# Side-chain choices in a minibinder for a universal stress protein

The target is a universal stress protein from Actinomycetota.

Target sequence: MPFERILVAVDGSESSNRALAKALELASLTGAELHALAVEGPLPAYAATVGEVDEVKREKDAFFRRLASGVRARADAAGVPIAVDIRPGHAAELIVRVAAERGADLIVLGRRGHFLRDHLLGSTADRVTESADCPVMIVK

Starting minibinder: SIEEIFKEIEEIVEKIPEENLEKIIKFLKKKFGIKKIKTKKQIASALFLAKVLVNPEKFEKALKIVR

All structures and outcomes here are computed, and none has been tested by experiment.

## 1. Ile2Gln

What happens when Ile2, in the binder's first helix, becomes glutamine?

Result: The variant is predicted to bind more tightly. Isoleucine only grazes the target's Met1 and Leu29, whereas glutamine's amide hydrogen-bonds to the Leu29 backbone. That plausibly outweighs the contact lost between binder Phe48 and target Thr30. Ile2Gln enters the parent sequence, the running best.

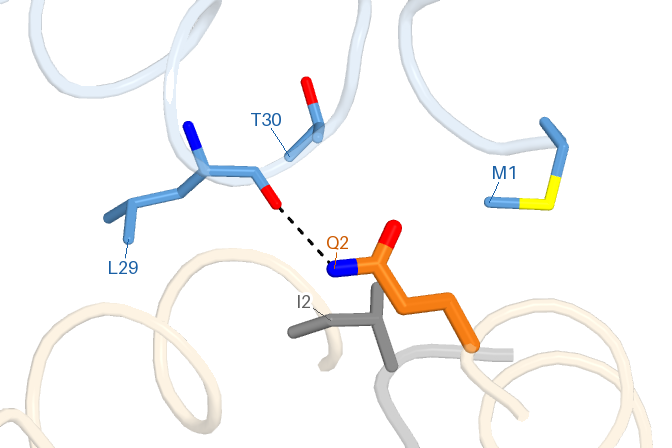
Ile2Gln, with the old side chain gray, the new one orange and target Met1, Leu29 and Thr30 blue. Throughout, dashed lines are the polar contacts of just the one model drawn; the description keeps to bonds found in a majority of the models.

## 2. Leu49Glu and Phe59Val

How does the binder fare with Leu49Glu in helix 3 and Phe59Val in helix 4?

Result: This pair scores far below the parent sequence and is dropped. Glu49 meets the target's Phe3 and Leu26, as leucine does, but puts a charge against nonpolar surfaces. Position 59 makes no lasting target contact either way, though shrinking it could disturb the binder's fold. Either mutation may be responsible.

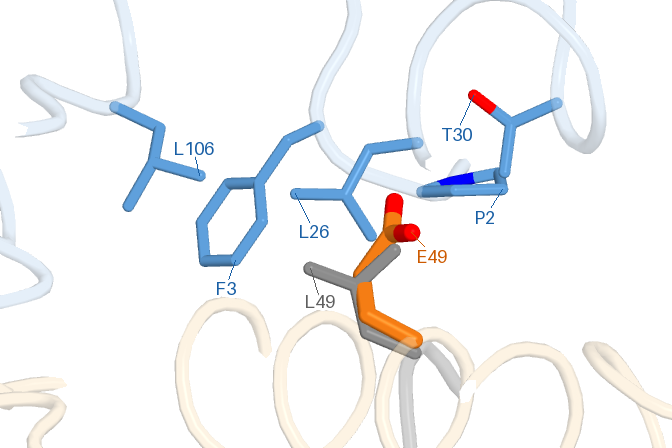
Leu49Glu beside target Phe3, Leu26 and Leu106.

## 3. Phe32His

Can histidine stand in for Phe32 in helix 2?

Result: Predicted binding is weaker, so Phe32 stays. Both rings merely brush the target's Met137 and Ile138, leaving the loss unexplained by contacts.

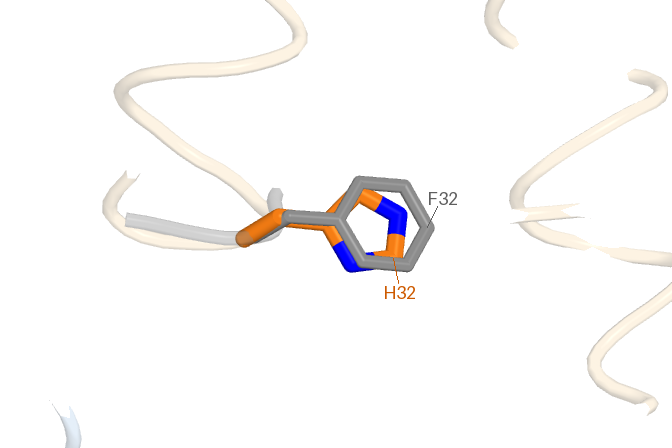
Phe32His, with no target residue near enough to draw.

## 4. Phe32Gln

What about glutamine at the same position?

Result: This variant is inferior by the score and is set aside. Gln32 keeps only a faint contact with target Met137, while binder Leu53 gains one with target Leu29. With both polar replacements losing ground, phenylalanine may be supporting the binder's own structure.

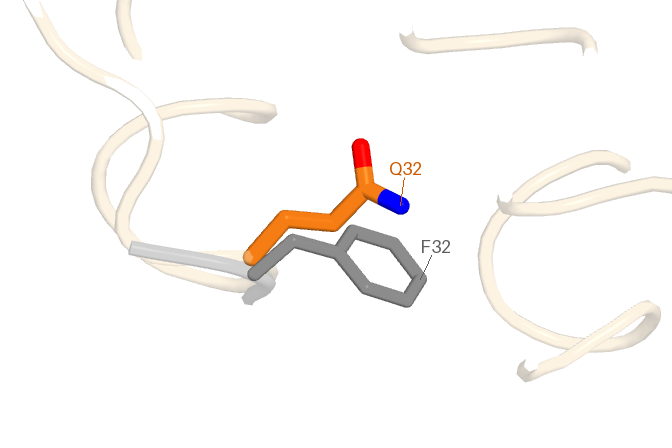
Phe32Gln, with no target residue within drawing range.

## 5. Ser45His and Leu53Lys

What follows from combining Ser45His and Leu53Lys in helix 3?

Result: The variant is a much poorer predicted binder and is discarded. In the parent sequence, Ser45 rests against the target's Pro2 and Phe3, and Leu53 against its Glu25 and Leu26. The mutated binder cannot be placed reliably, so its contacts are unknown and neither mutation can be singled out.

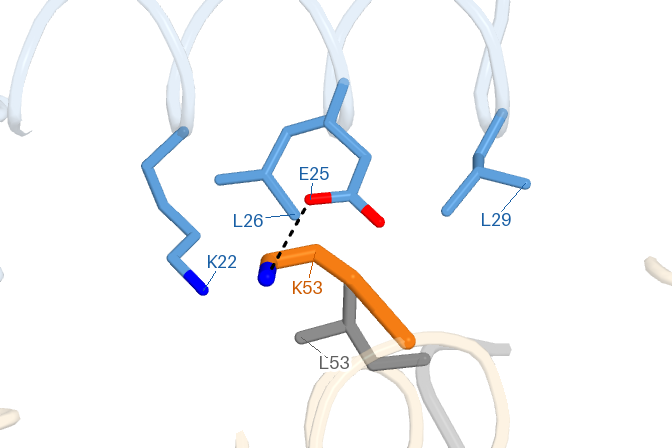
Leu53Lys with target Lys22, Glu25, Leu26 and Leu29.

## 6. Ser45Gln

Does it matter if Ser45 alone becomes glutamine?

Result: The mutation is expected to enhance affinity. The longer side chain keeps the contact with target Phe3 and hydrogen-bonds to the backbone of target Pro2, a likely source of the gain. Elsewhere, binder Leu49 reaches target Leu106, while binder Gln2 loses its hydrogen bond and Ile34 its packing on target Met137. Ser45Gln is carried forward.

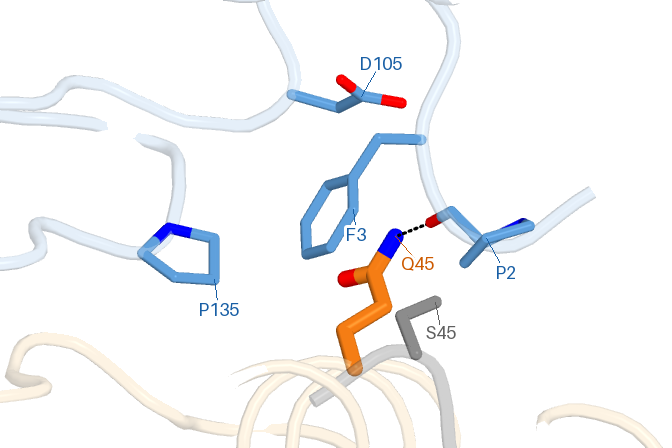
Ser45Gln among target Pro2, Phe3, Asp105 and Pro135.

## 7. Gln45Lys

How does a positive charge at position 45 compare?

Result: Lysine scores far below glutamine, which stays. Lys45 keeps the hydrogen bond to target Pro2 and even forms a salt bridge with target Asp105. However, binder Glu3, Lys36 and Phe48 lose packing on target Met1, Ala132 and Thr30, respectively. Perhaps the salt bridge cannot repay the cost of partly burying a charge.

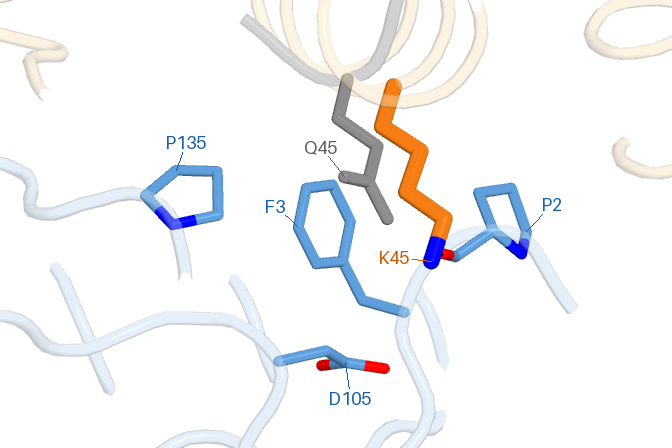
Gln45Lys near target Pro2, Phe3 and Asp105.

## 8. Leu53Tyr

What does tyrosine do in place of Leu53 in helix 3?

Result: The variant is predicted to bind far more weakly and is not kept. Leucine packs against the target's Glu25, Leu26 and Met137, with a backbone hydrogen bond to its Lys22. Tyrosine lies along Lys22, Glu25 and Leu26 and bonds to the Leu26 backbone instead, but both it and binder Leu49 lose Met137. The ring may be too bulky here.

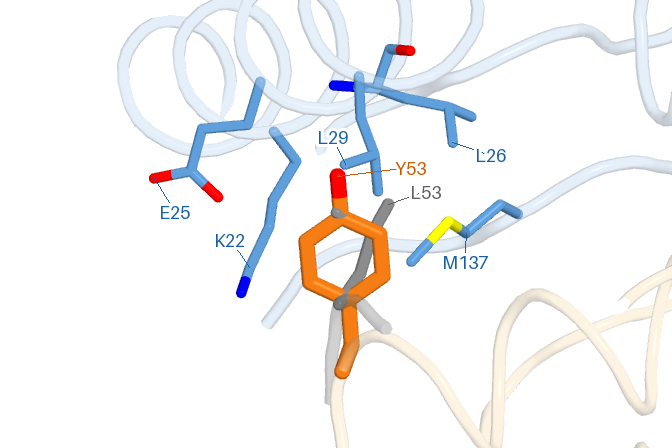
Leu53Tyr with target Lys22, Glu25, Leu26 and Met137.

## 9. Leu53Ile

And if Leu53 becomes its isomer, isoleucine?

Result: The score is essentially unchanged, and Leu53 remains. Isoleucine packs on the target's Lys22, Glu25 and Leu26 without leucine's hydrogen bond or Met137 contact. Those interactions therefore seem dispensable, and a compact nonpolar shape may matter more.

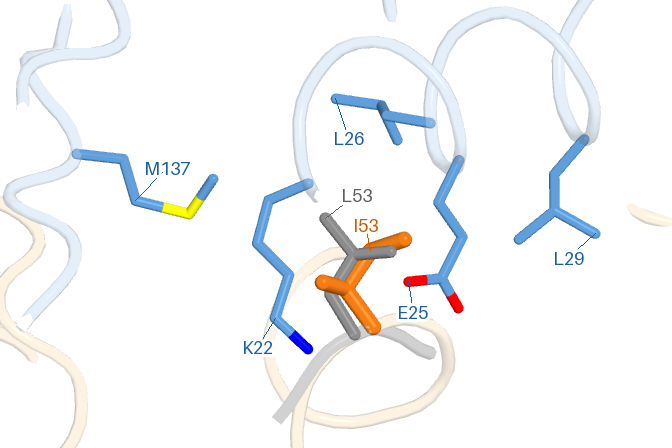
Leu53Ile alongside target Lys22, Glu25 and Leu26.

## 10. Phe6Met

Can methionine take over from Phe6 in helix 1?

Result: Phe6Met is expected to reduce affinity sharply, so phenylalanine stays. The ring covers the target's Met1 and Pro2, while methionine reaches only Pro2. Binder Phe48 also loses target Thr30, and Leu49 loses target Met137, suggesting that the flexible chain supports the surrounding packing less well.

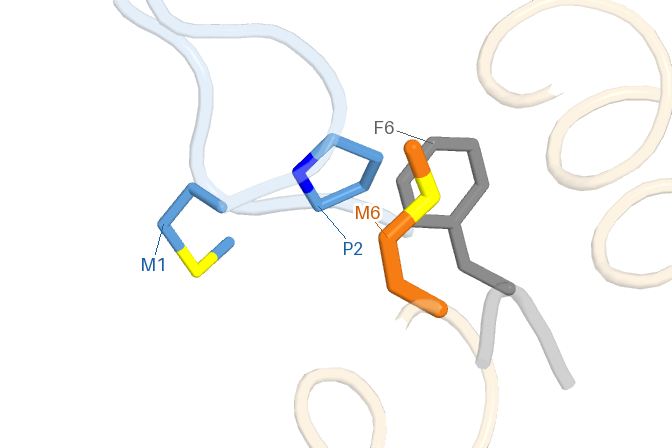
Phe6Met next to target Met1 and Pro2.

## 11. Val54Phe

What is the effect of enlarging Val54, in helix 3, to phenylalanine?

Result: This is a better predicted binder. Valine scarcely reaches the target's Met137, whereas the ring packs against it, and binder Ile34 regains its own contact there. Fuller cover of this hydrophobic side chain probably explains the gain. Val54Phe joins the parent sequence.

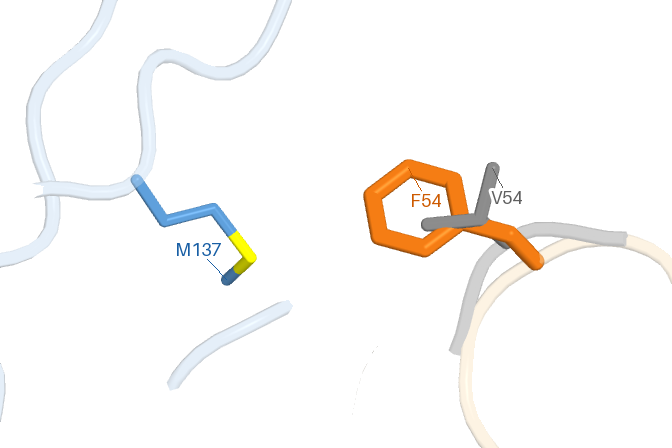
Val54Phe beside target Met137.

## 12. Ile34Leu

Are isoleucine and leucine interchangeable at position 34, in a binder loop?

Result: The variant is far inferior by the score, and Ile34 stays. Either residue packs on target Met137, but with leucine, binder Lys36 loses its hydrogen bonds to the backbones of target Thr129 and Glu130. Isoleucine's β-branching may hold the loop in the extended shape that positions Lys36.

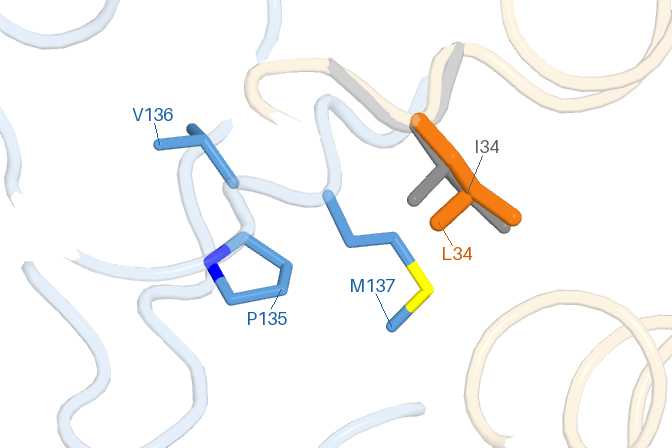
Ile34Leu near target Pro135, Val136 and Met137.

## 13. Gln42Asp and Gln45Asn

What if both helix 3 glutamines are shortened, through Gln42Asp and Gln45Asn?

Result: Predicted binding is much weaker, and neither mutation is retained. Asp42 largely gives up glutamine's packing on target Pro135. Asn45 touches the target's Pro2 and Phe3 but lacks the hydrogen bond to Pro2. Insufficient reach could matter at either position.

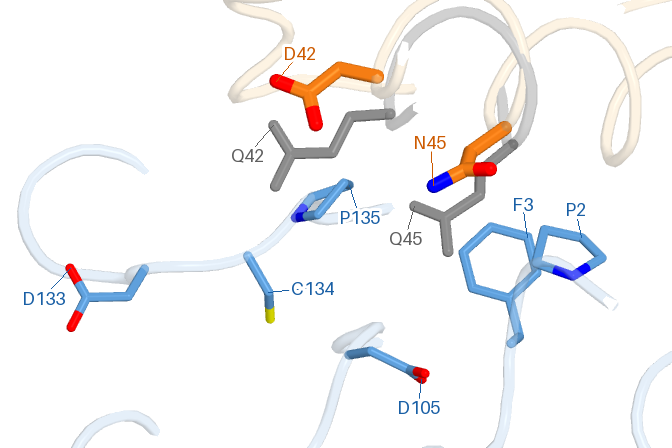
Gln42Asp and Gln45Asn with target Pro2, Phe3 and Pro135.

## 14. Phe6Arg and Phe48Trp

How do Phe6Arg in helix 1 and Phe48Trp in helix 3 work together?

Result: The variant scores about level with the parent sequence, which stands. Arg6 keeps target Met1 but loses Pro2. Trp48 covers both of those, giving up phenylalanine's contact with target Thr30, and binder Gln45 loses its hydrogen bond. Tryptophan might compensate for the missing ring at position 6, but neither mutation is tested alone.

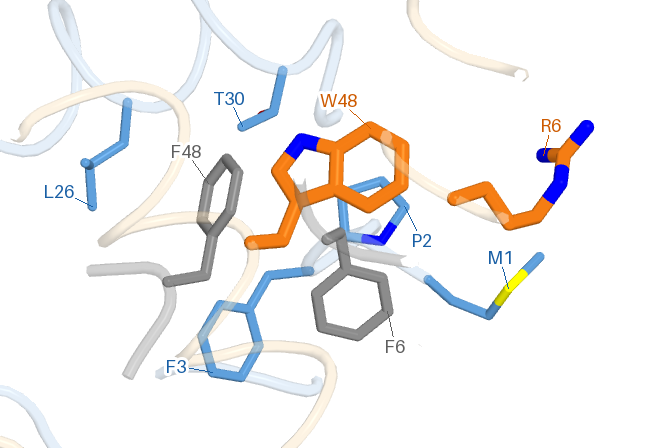
Phe6Arg and Phe48Trp around target Met1, Pro2 and Thr30.

## 15. Leu49Phe

What happens with an aromatic ring at position 49?

Result: Leu49Phe is expected to reduce affinity greatly and is left behind. Leucine nestles among the target's Phe3, Leu26, Leu106 and Met137, whereas phenylalanine retains only Leu26 and Met137. Binder Leu53 also loses its hydrogen bond to target Lys22. The ring probably fits this hydrophobic pocket poorly.

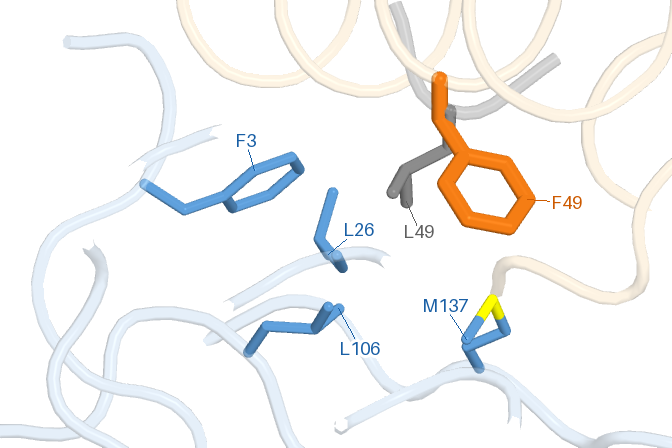
Leu49Phe among target Phe3, Leu26, Leu106 and Met137.

## 16. Gln42His and Leu49Ile

Where does pairing Gln42His with Leu49Ile in helix 3 lead?

Result: The variant is superior by the score, and both mutations are kept. His42 packs on target Pro135 as glutamine does, and Ile49 preserves all of leucine's pocket contacts. Binder Lys36 gains a hydrogen bond to the target's Ala132 backbone, and Phe48 reaches target Leu26, although Leu53 loses target Met137. A subtly better fit is plausible, but the credit cannot be divided.

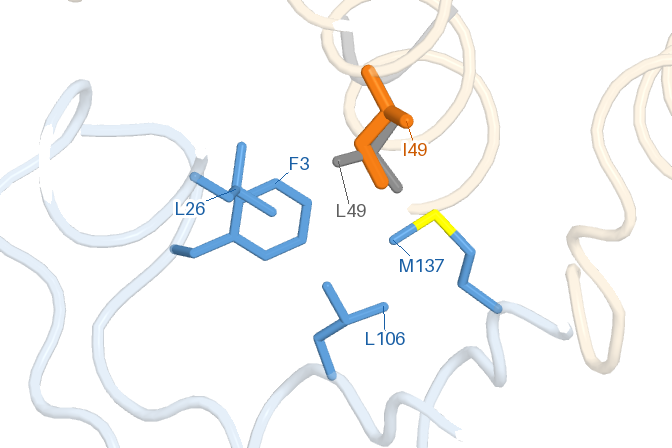
Leu49Ile within target Phe3, Leu26, Leu106 and Met137.

## What this target wants from a binder

The best design carries Ile2Gln, Gln42His, Ser45Gln, Leu49Ile and Val54Phe. It scores far above the starting sequence, with a confidently predicted interface.

Final sequence: SQEEIFKEIEEIVEKIPEENLEKIIKFLKKKFGIKKIKTKKHIAQALFIAKVLFNPEKFEKALKIVR

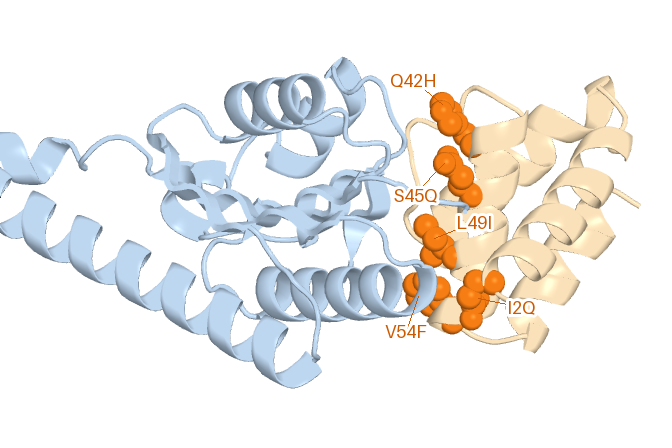
The final complex, with the target pale blue, the binder pale orange and the mutated side chains as orange spheres.

On binder helix 3, the predictions favor compact aliphatic residues at 49, in the pocket around target Phe3 and Leu26, and at 53, along the target helix. They favor glutamine at 45 to reach the Pro2 backbone and accept histidine at 42 against Pro135. Phenylalanine is preferred to valine at 54, although its Met137 contact does not persist in the final model. Binder Gln2 suits the target's Leu29, and Phe6 and Phe48 cover its N-terminal region.

In the binder loop, Gly33 and Lys35 pair backbone to backbone with target Ile138 and Val136, Lys35 forms a salt bridge with target Asp126, and Lys36 bonds to the target backbone at Thr129, Glu130 and Ala132. The predictions favor keeping Ile34 within this loop and Phe32 just before it.

They argue against aromatic rings at 49 or 53, lysine at 45, leucine at 34, methionine at 6 and polar residues at 32. Glutamate at 49, lysine at 53 and shortened side chains at 42 and 45 are also suspect, though tested only in pairs.